Mutating a minibinder against a GAF domain-containing protein

The target is a GAF domain-containing protein, or possibly one domain of it, with the sequence: MTAPRTVTVPTLDHGPVVMTEPAWCAGHADEPTELRCDTGHTGTPHPLMYEGLELAYSVPVQDPFAPSGRRSVGVLVELGPLANRLTPAELDVLAGLLVDYAGTLRRLARQLSALHAGEAR

The starting design is a minibinder of 87 residues: MKFAAMLTRAGLKEDIHKVAMDFLRRLREARASGSGELAGRSREELLEIHMREAREFFEEELRAGRIRRDQYDEALDKQRRLFNALV

Co-folded model of the target and the binder:
Amino acid sequence: MTAPRTVTVPTLDHGPVVMTEPAWCAGHADEPTELRCDTGHTGTPHPLMYEGLELAYSVPVQDPFAPSGRRSVGVLVELGPLANRLTPAELDVLAGLLVDYAGTLRRLARQLSALHAGEAR
Amino acid sequence: MKFAAMLTRAGLKEDIHKVAMDFLRRLREARASGSGELAGRSREELLEIHMREAREFFEEELRAGRIRRDQYDEALDKQRRLFNALV
Repeated sequence: MTAPRTVTVPTLDHGPVVMTEPAWCAGHADEPTELRCDTGHTGTPHPLMYEGLELAYSVPVQDPFAPSGRRSVGVLVELGPLANRLTPAELDVLAGLLVDYAGTLRRLARQLSALHAGEAR
Repeated sequence: MKFAAMLTRAGLKEDIHKVAMDFLRRLREARASGSGELAGRSREELLEIHMREAREFFEEELRAGRIRRDQYDEALDKQRRLFNALV
């Protein structure tokens, strides 16, 4: 790709706005219309699912028009509760999922570092 | 006891949007007809009504364990910001 791609997104308060569409953005079709300052990009979500529960959720995000901090790409991480008694087999399954998820977080950290290095240039 | 039905991030965004847009629709209708509970209210009165309704909605979500306290605070802050931007 030799030129940045752009997208036009509606806002509640400034009509349509044009943004650079980063390669990691998953698109905009299914999100409610926001204020301009809250309009931005969301990447592919990375949930940790265990027995139908979402125990963790990680997603790249960026709000280019925000008044502070959120203008740089970041990764939103949410951890959910689990308060269950587990059998040995269930513990082993959960342990494997947690190990895999740690790998996911390390890959996201590398991606984020690379994206930040590109922003500084 | 465990509350397995916490809102996803997308669900929270949808609820925030719906609460604000429902209020704005009602306000638009009241202004067009000259009647209804929102007709003839000052901007300050409208904000108070909107924030009261938003608190009632999100307090139930908080009591039910569907959102955390920080999400409740986020939702109410967003409601005020939406009102200030659109009303």

The site mixes acidic and nonpolar side chains. Binder R9, in helix 1, and binder R68, in a loop, form salt bridges with E78 on a target strand. Further along helix 1, H17 rests on target P32 and hydrogen bonds to the backbone of target T33, while M21 lies against target L12. From binder helix 3, K78 pairs with target E34 and D38, and R81 with target D38. On the same helix, L82 and A85 cover target L35, and L86 meets target L12 and D13.

All structures and binding outcomes described here are computed predictions, not measurements. Each mutant is made from, and compared with, the best design so far, called the current lead.

The first mutant is L86→F, and the predicted verdict is strongly detrimental. The leucine in helix 3 fits against the target loop at L12 and D13, whereas the phenylalanine mutant cannot be placed reliably on the target. Both side chains are nonpolar, so the difficulty may be the size and flat shape of the ring.

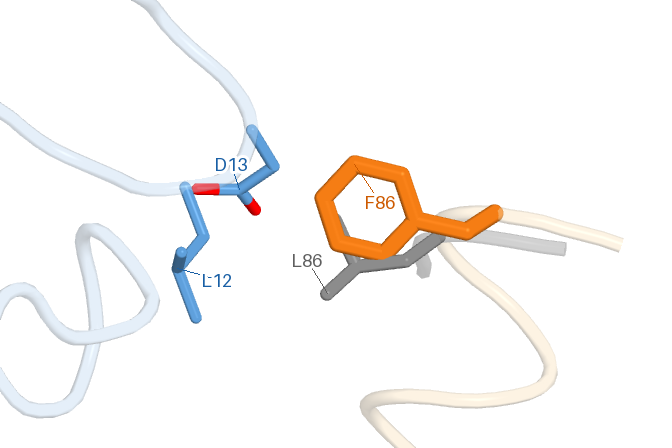
L86→F beside target L12 and D13, with the old side chain in gray, the new one in orange and target residues in blue. In every panel, a dashed line is a polar contact in that particular model; some don't hold up in repeat predictions, and the text doesn't count them.

The model estimates that K2→L leaves binding about the same. This binder loop lysine only grazes target N84, and the leucine finds no lasting partner. A nonpolar side chain presumably gains little without a surface to bury itself against, and the starting design remains the current lead.

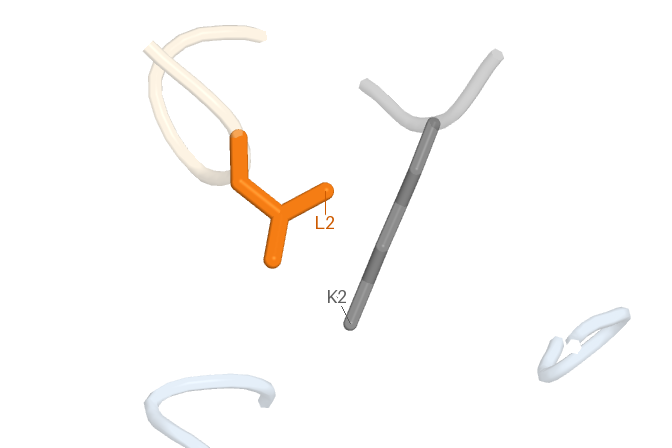
K2→L, with the old binder overlaid on the new pose and no target residue near enough to draw.

For binding to the target, R9→A is predicted to be unfavorable. Alanine has neither the reach nor the charge to replace the arginine's salt bridge with target E78, and no dependable binding mode emerges. The result suggests that this bridge helps to locate helix 1, and R9 stays.

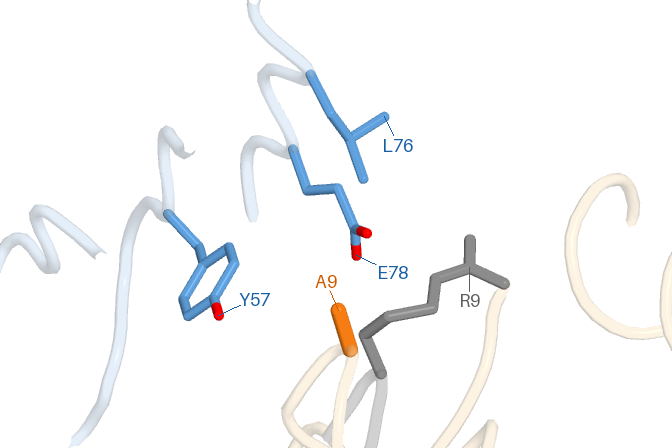
R9→A with target Y57, L76 and E78.

L82→V renders the modelled binder stickier toward the target. The leucine in helix 3 contacts target L35, while the valine contacts both L12 and L35. The shorter, branched side chain may let the helix settle more snugly against these nonpolar loop residues. The gain comes even though binder K78 loses its bridge to target D38 and binder A85 loses its contact with target L35. This mutant becomes the current lead.

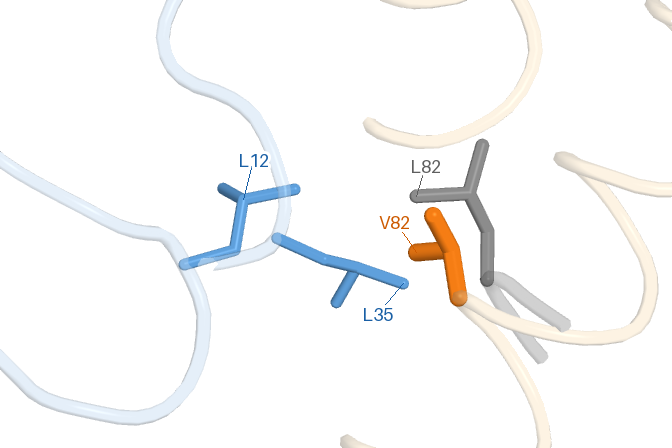
L82→V with target L12 and L35.

K2→E + K13→H + K78→R is expected to weaken the complex greatly. In the current lead, K13 of helix 1 lies against target P32, while K2 only brushes target A83 and N84, and K78 only brushes target E34 and D38. The mutant has no well-defined position on the target. Reduced positive charge near an acidic site is a possible cause, but the three effects cannot be separated.

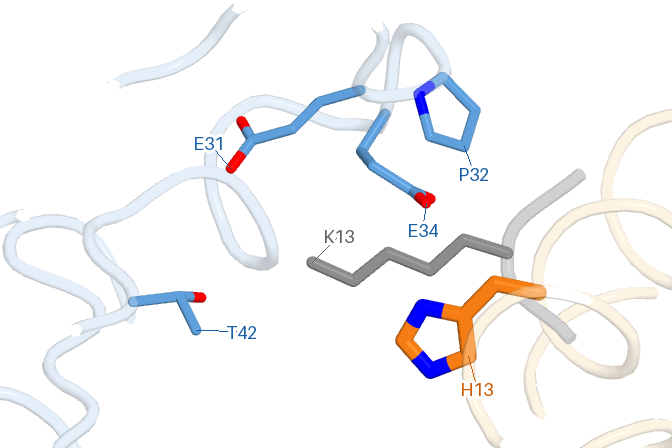
K13→H with target E31, P32, E34 and T42.

For K13→E, the computed verdict is detrimental. The lysine's contact with target P32 disappears, and binder V82 loses touch with target L12. New contacts elsewhere do not compensate: binder T8 with target E54, binder R68 with the backbone of target L79, and binder A85 with target L35. Target E31 and E34 lie near binder position 13, so the glutamate is probably repelled. The lysine is retained.

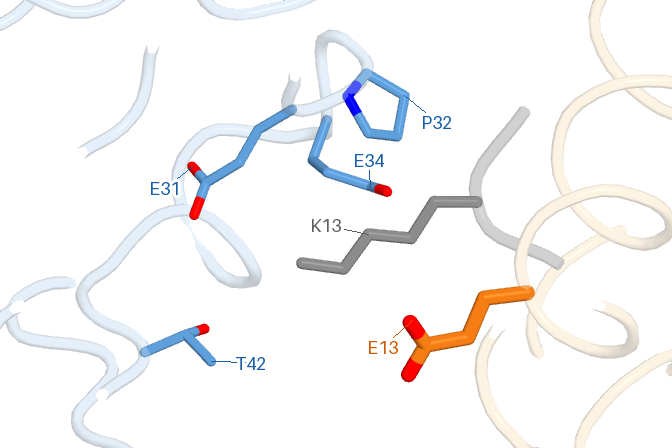
K13→E with target E31, P32, E34 and T42.

The model estimates that H17→F + R68→I + L86→K sharply diminishes binding. No reliable complex is found, and each mutation has a plausible cost. Phenylalanine cannot make the histidine's hydrogen bond to the backbone of target T33, isoleucine cannot form the arginine's bridge to target E78, and lysine brings a charge to nonpolar target L12. Which cost dominates is unknown.

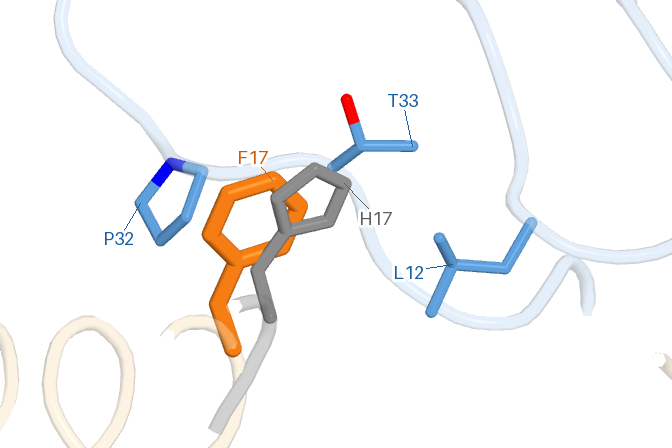
H17→F with target L12, P32 and T33.

K2→L, now made in the design carrying V82, has no appreciable predicted effect. The lysine's faint contacts with target A83 and N84 give way to a leucine with no consistent contact. Agreement between the two backgrounds suggests that this lysine contributes little in either.

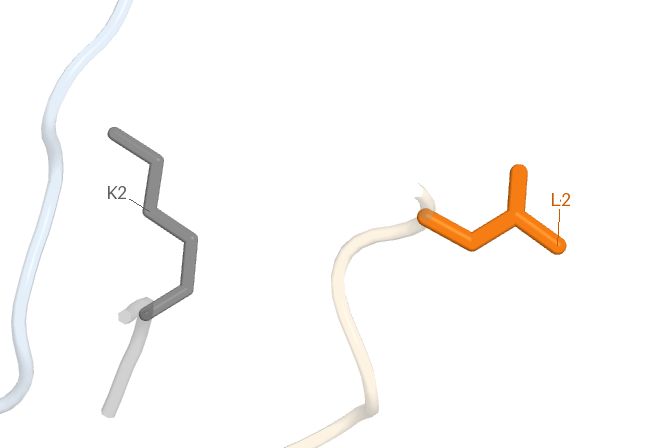
K2→L in the V82 background, with the old binder overlaid on the new pose and no target residue close enough to show.

L7→W makes the binder neither more nor less sticky in the prediction. Neither side chain at this loop position holds on to the target, so the large ring apparently buries no useful surface. Binder R9 gains some packing against target E78, but the current lead is unchanged.

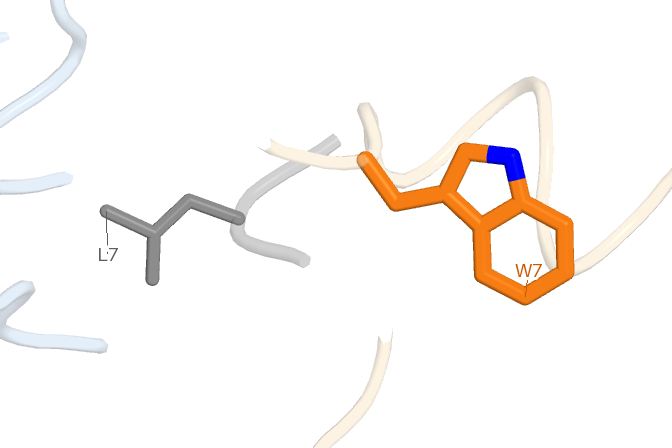
L7→W, with the old binder superimposed on the new pose and no target residue within drawing range.

R81→Y is expected to weaken the complex severely. The arginine in helix 3 forms a salt bridge with D38, in a target helix, and with tyrosine the binder's placement becomes uncertain. Tyrosine can donate a hydrogen bond but has no positive charge, and its ring is rigid. Charge, flexibility or both therefore seem important here.

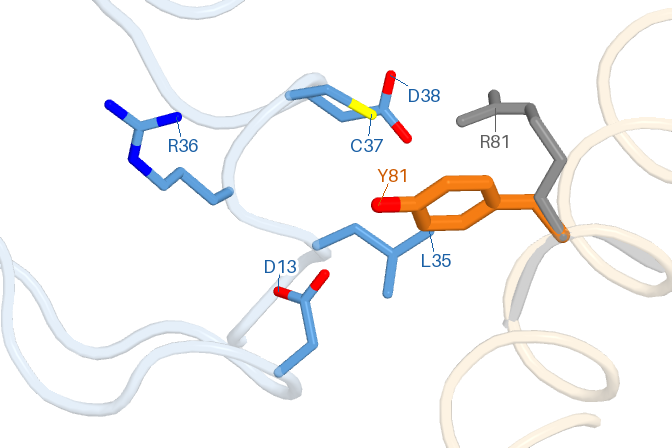
R81→Y overlaid on the earlier design's pose, with target D13, L35, R36, C37 and D38.

The predicted verdict on R9→S + K13→A + N84→F is strongly detrimental. In the current lead, R9 rests on target Y57 and bridges to target E78, K13 touches target P32, and the binder's own N84, in helix 3, has no regular partner. The mutant yields no trustworthy arrangement. Shortening R9 is also harmful in R9→A, which makes it a suspect, although the other mutations may contribute.

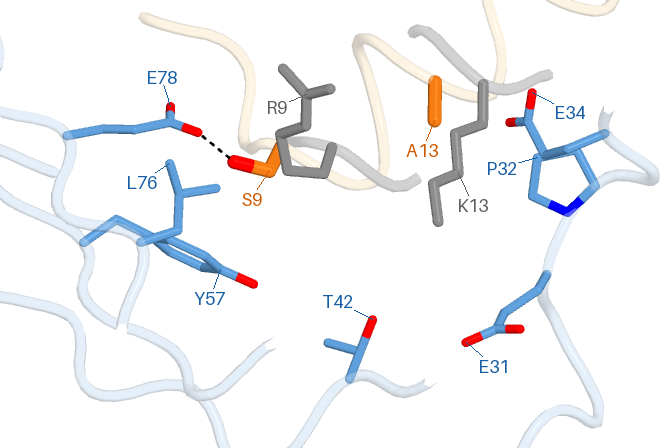
R9→S and K13→A with target E31, P32, E34, T42, Y57, L76 and E78.

By the model's estimate, L7→I does not appreciably change binding. Isoleucine moves the side-chain branch closer to the backbone of the binder loop, but like leucine it makes no persistent target contact. There seems to be no fit for the new shape to improve or spoil, and L7 stays.

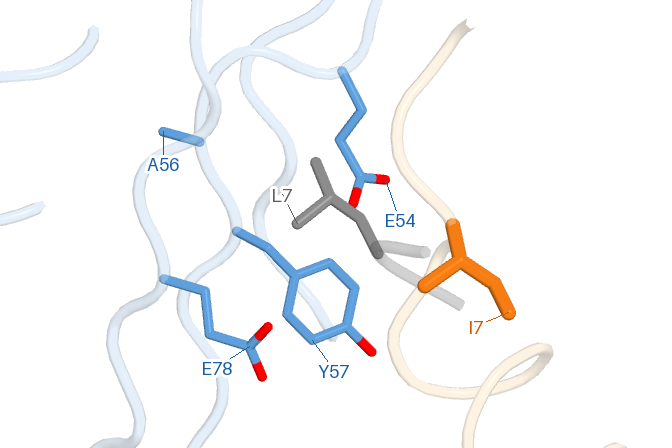
L7→I with target E54, A56, Y57 and E78.

Against this target, K78→P is computed to be highly unfavorable. The lysine makes only glancing contact with target E34 and D38, yet the mutant cannot be positioned with confidence. The likelier explanation lies in the backbone. Proline lacks the amide hydrogen needed within a helix, and it may distort the part of helix 3 that presents binder R81, V82 and L86.

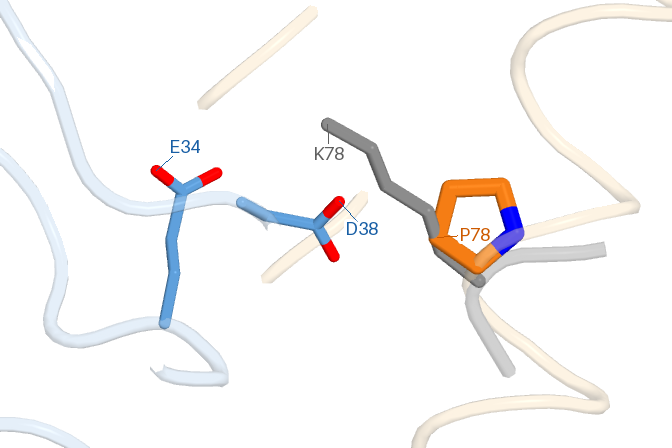
K78→P with target E34 and D38.

E14→Q leaves the modelled binder about as sticky as before. The glutamate in helix 1 skims target D30 and P32, whereas glutamine hydrogen bonds to the D30 backbone and lies against P32. An added hydrogen bond need not bring a net gain, perhaps because it replaces one to water. The mutation is not carried forward.

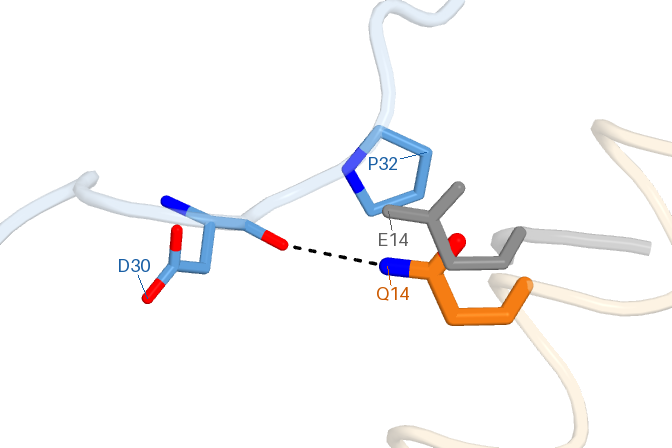
E14→Q with target D30 and P32.

Q71→N + R81→K + L86→F is expected to give a much weaker complex. All three positions lie in helix 3, where Q71 grazes target E78, R81 pairs with target D38, and L86 meets target L12 and D13. No convincing pose remains. L86→F is strongly harmful alone in the starting design and could account for this result, so little can be concluded about its companions.

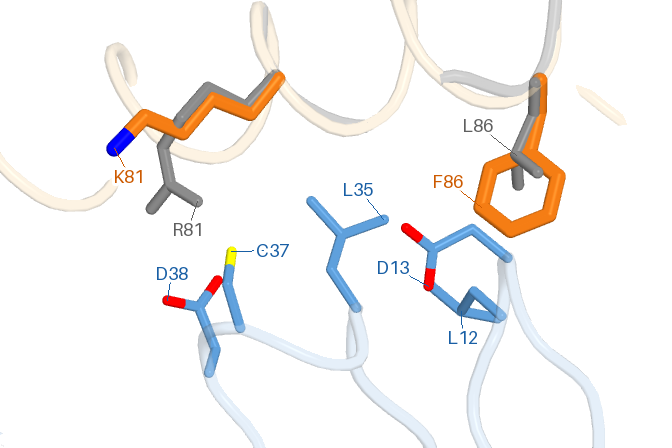
L86→F and R81→K overlaid on the earlier design's pose, with target L12, D13, L35, C37 and D38.

For L7→V, the computed verdict is inconsequential. The smaller valine, like the leucine it replaces, forms no stable contact with the target. Together with the tryptophan and isoleucine mutants, this suggests that nonpolar size matters little at this loop position in the current lead.

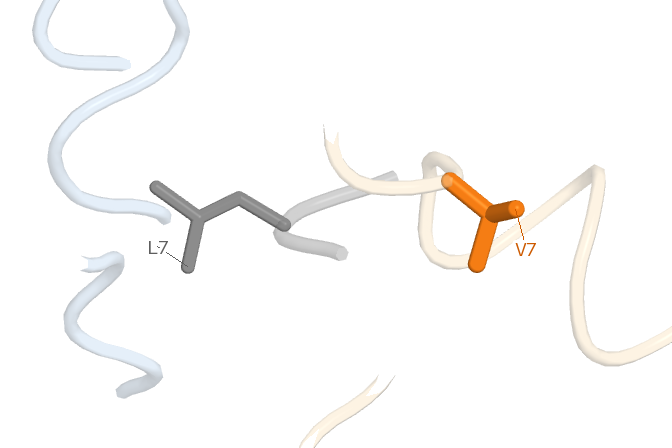
L7→V, with the old binder overlaid on the new pose and no target residue near enough to appear.

The model estimates that D70→S boosts binding. The aspartate in helix 3 has no steady partner, and the serine only just reaches target E78. The larger changes are nearby: binder R68 gains a salt bridge to target E54 and a hydrogen bond to its backbone, and binder Q71 now packs against target E78. Removing a negative charge may ease the approach to these acidic strands and free R68 to engage them. This mutant, carrying S70 and V82, becomes the current lead.

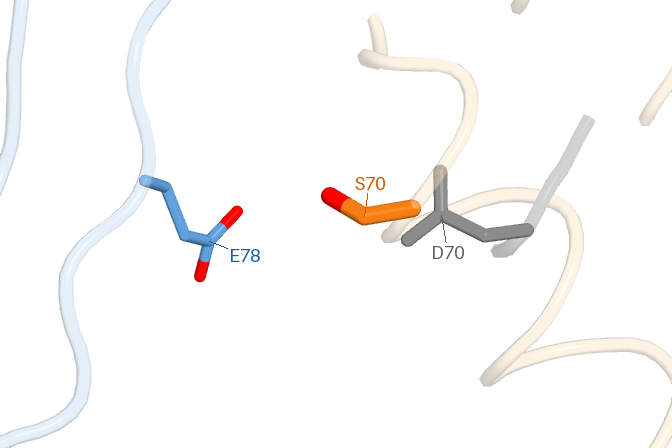
D70→S with target E78.

M6→D + E14→K + Q71→N is predicted to be highly favorable. The loop methionine's marginal contact with target E54 is lost, the new lysine lightly touches target D30 as well as P32, and the asparagine keeps the glutamine's hydrogen bond to target E78 without its packing. Elsewhere, binder L7 now lies against target P45, P47 and Y57, while binder A85 loses contact with target L35.

The new nonpolar packing of L7 may explain part of the gain, as may the charge reversal near target D30. No mutant isolates any of the three mutations, so the credit belongs to the set, and all three enter the current lead.

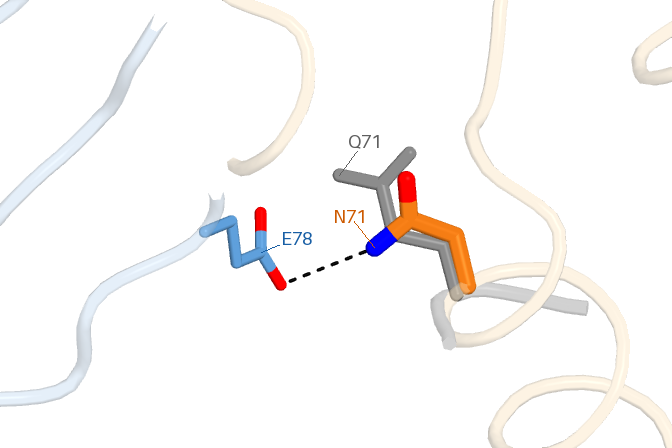
Q71→N with target E78.

R9→N + R81→F + L86→P renders the binder far less sticky in the prediction. It removes the arginine that lies on target Y57 and L76 and pairs with E78, the arginine that pairs with target D38, and the leucine against target L12 and D13. The binder has no assured placement, probably because helices 1 and 3 lose anchors together. The current lead stands.

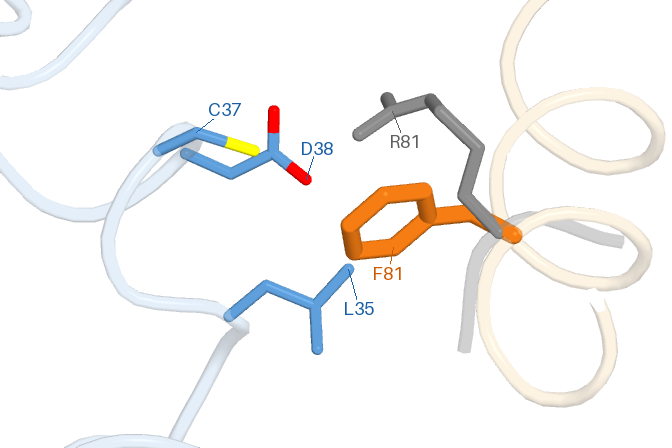
R81→F overlaid on the earlier design's pose, with target L35, C37 and D38.

The best design overall is M6→D + E14→K + D70→S + Q71→N + L82→V. It is predicted to bind far better than the starting design, and its interface is modelled with confidence. Its sequence is: MKFAADLTRAGLKKDIHKVAMDFLRRLREARASGSGELAGRSREELLEIHMREAREFFEEELRAGRIRRSNYDEALDKQRRVFNALV

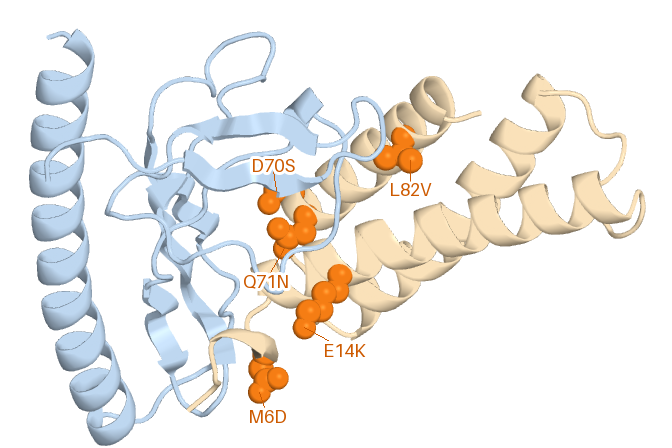
The whole final complex, with the target in pale blue, the binder in pale orange and side chains that differ from the start as orange spheres.

The predictions favor a binder that meets this target's acidic residues with long, positively charged side chains. Binder R9 pairs with target E78 while resting on Y57 and L76, binder R81 pairs with target D38, and binder K13 engages target E31, P32 and T42. Single mutations support the importance of each. The final model also shows binder R68 bridging to target E54 and E78, and binder K78 to target E34. Neutral polar residues add hydrogen bonds, from binder T8 to target E54 and from binder N71 to target E78, and serine is preferred to aspartate at binder position 70.

For the nonpolar patches, the predictions favor aliphatic side chains of moderate size: valine over leucine at binder position 82, against target L12 and L35, and leucine over phenylalanine at binder position 86, against target L12 and D13. Binder H17 and M21 extend this packing over the target loops, and binder L7 covers target P45, P47 and Y57, although its alternatives are untested in that final arrangement. The changes to avoid, as modelled, are a short neutral side chain at binder position 9, an acid at 13, an aromatic ring at 81 or 86, and proline within helix 3.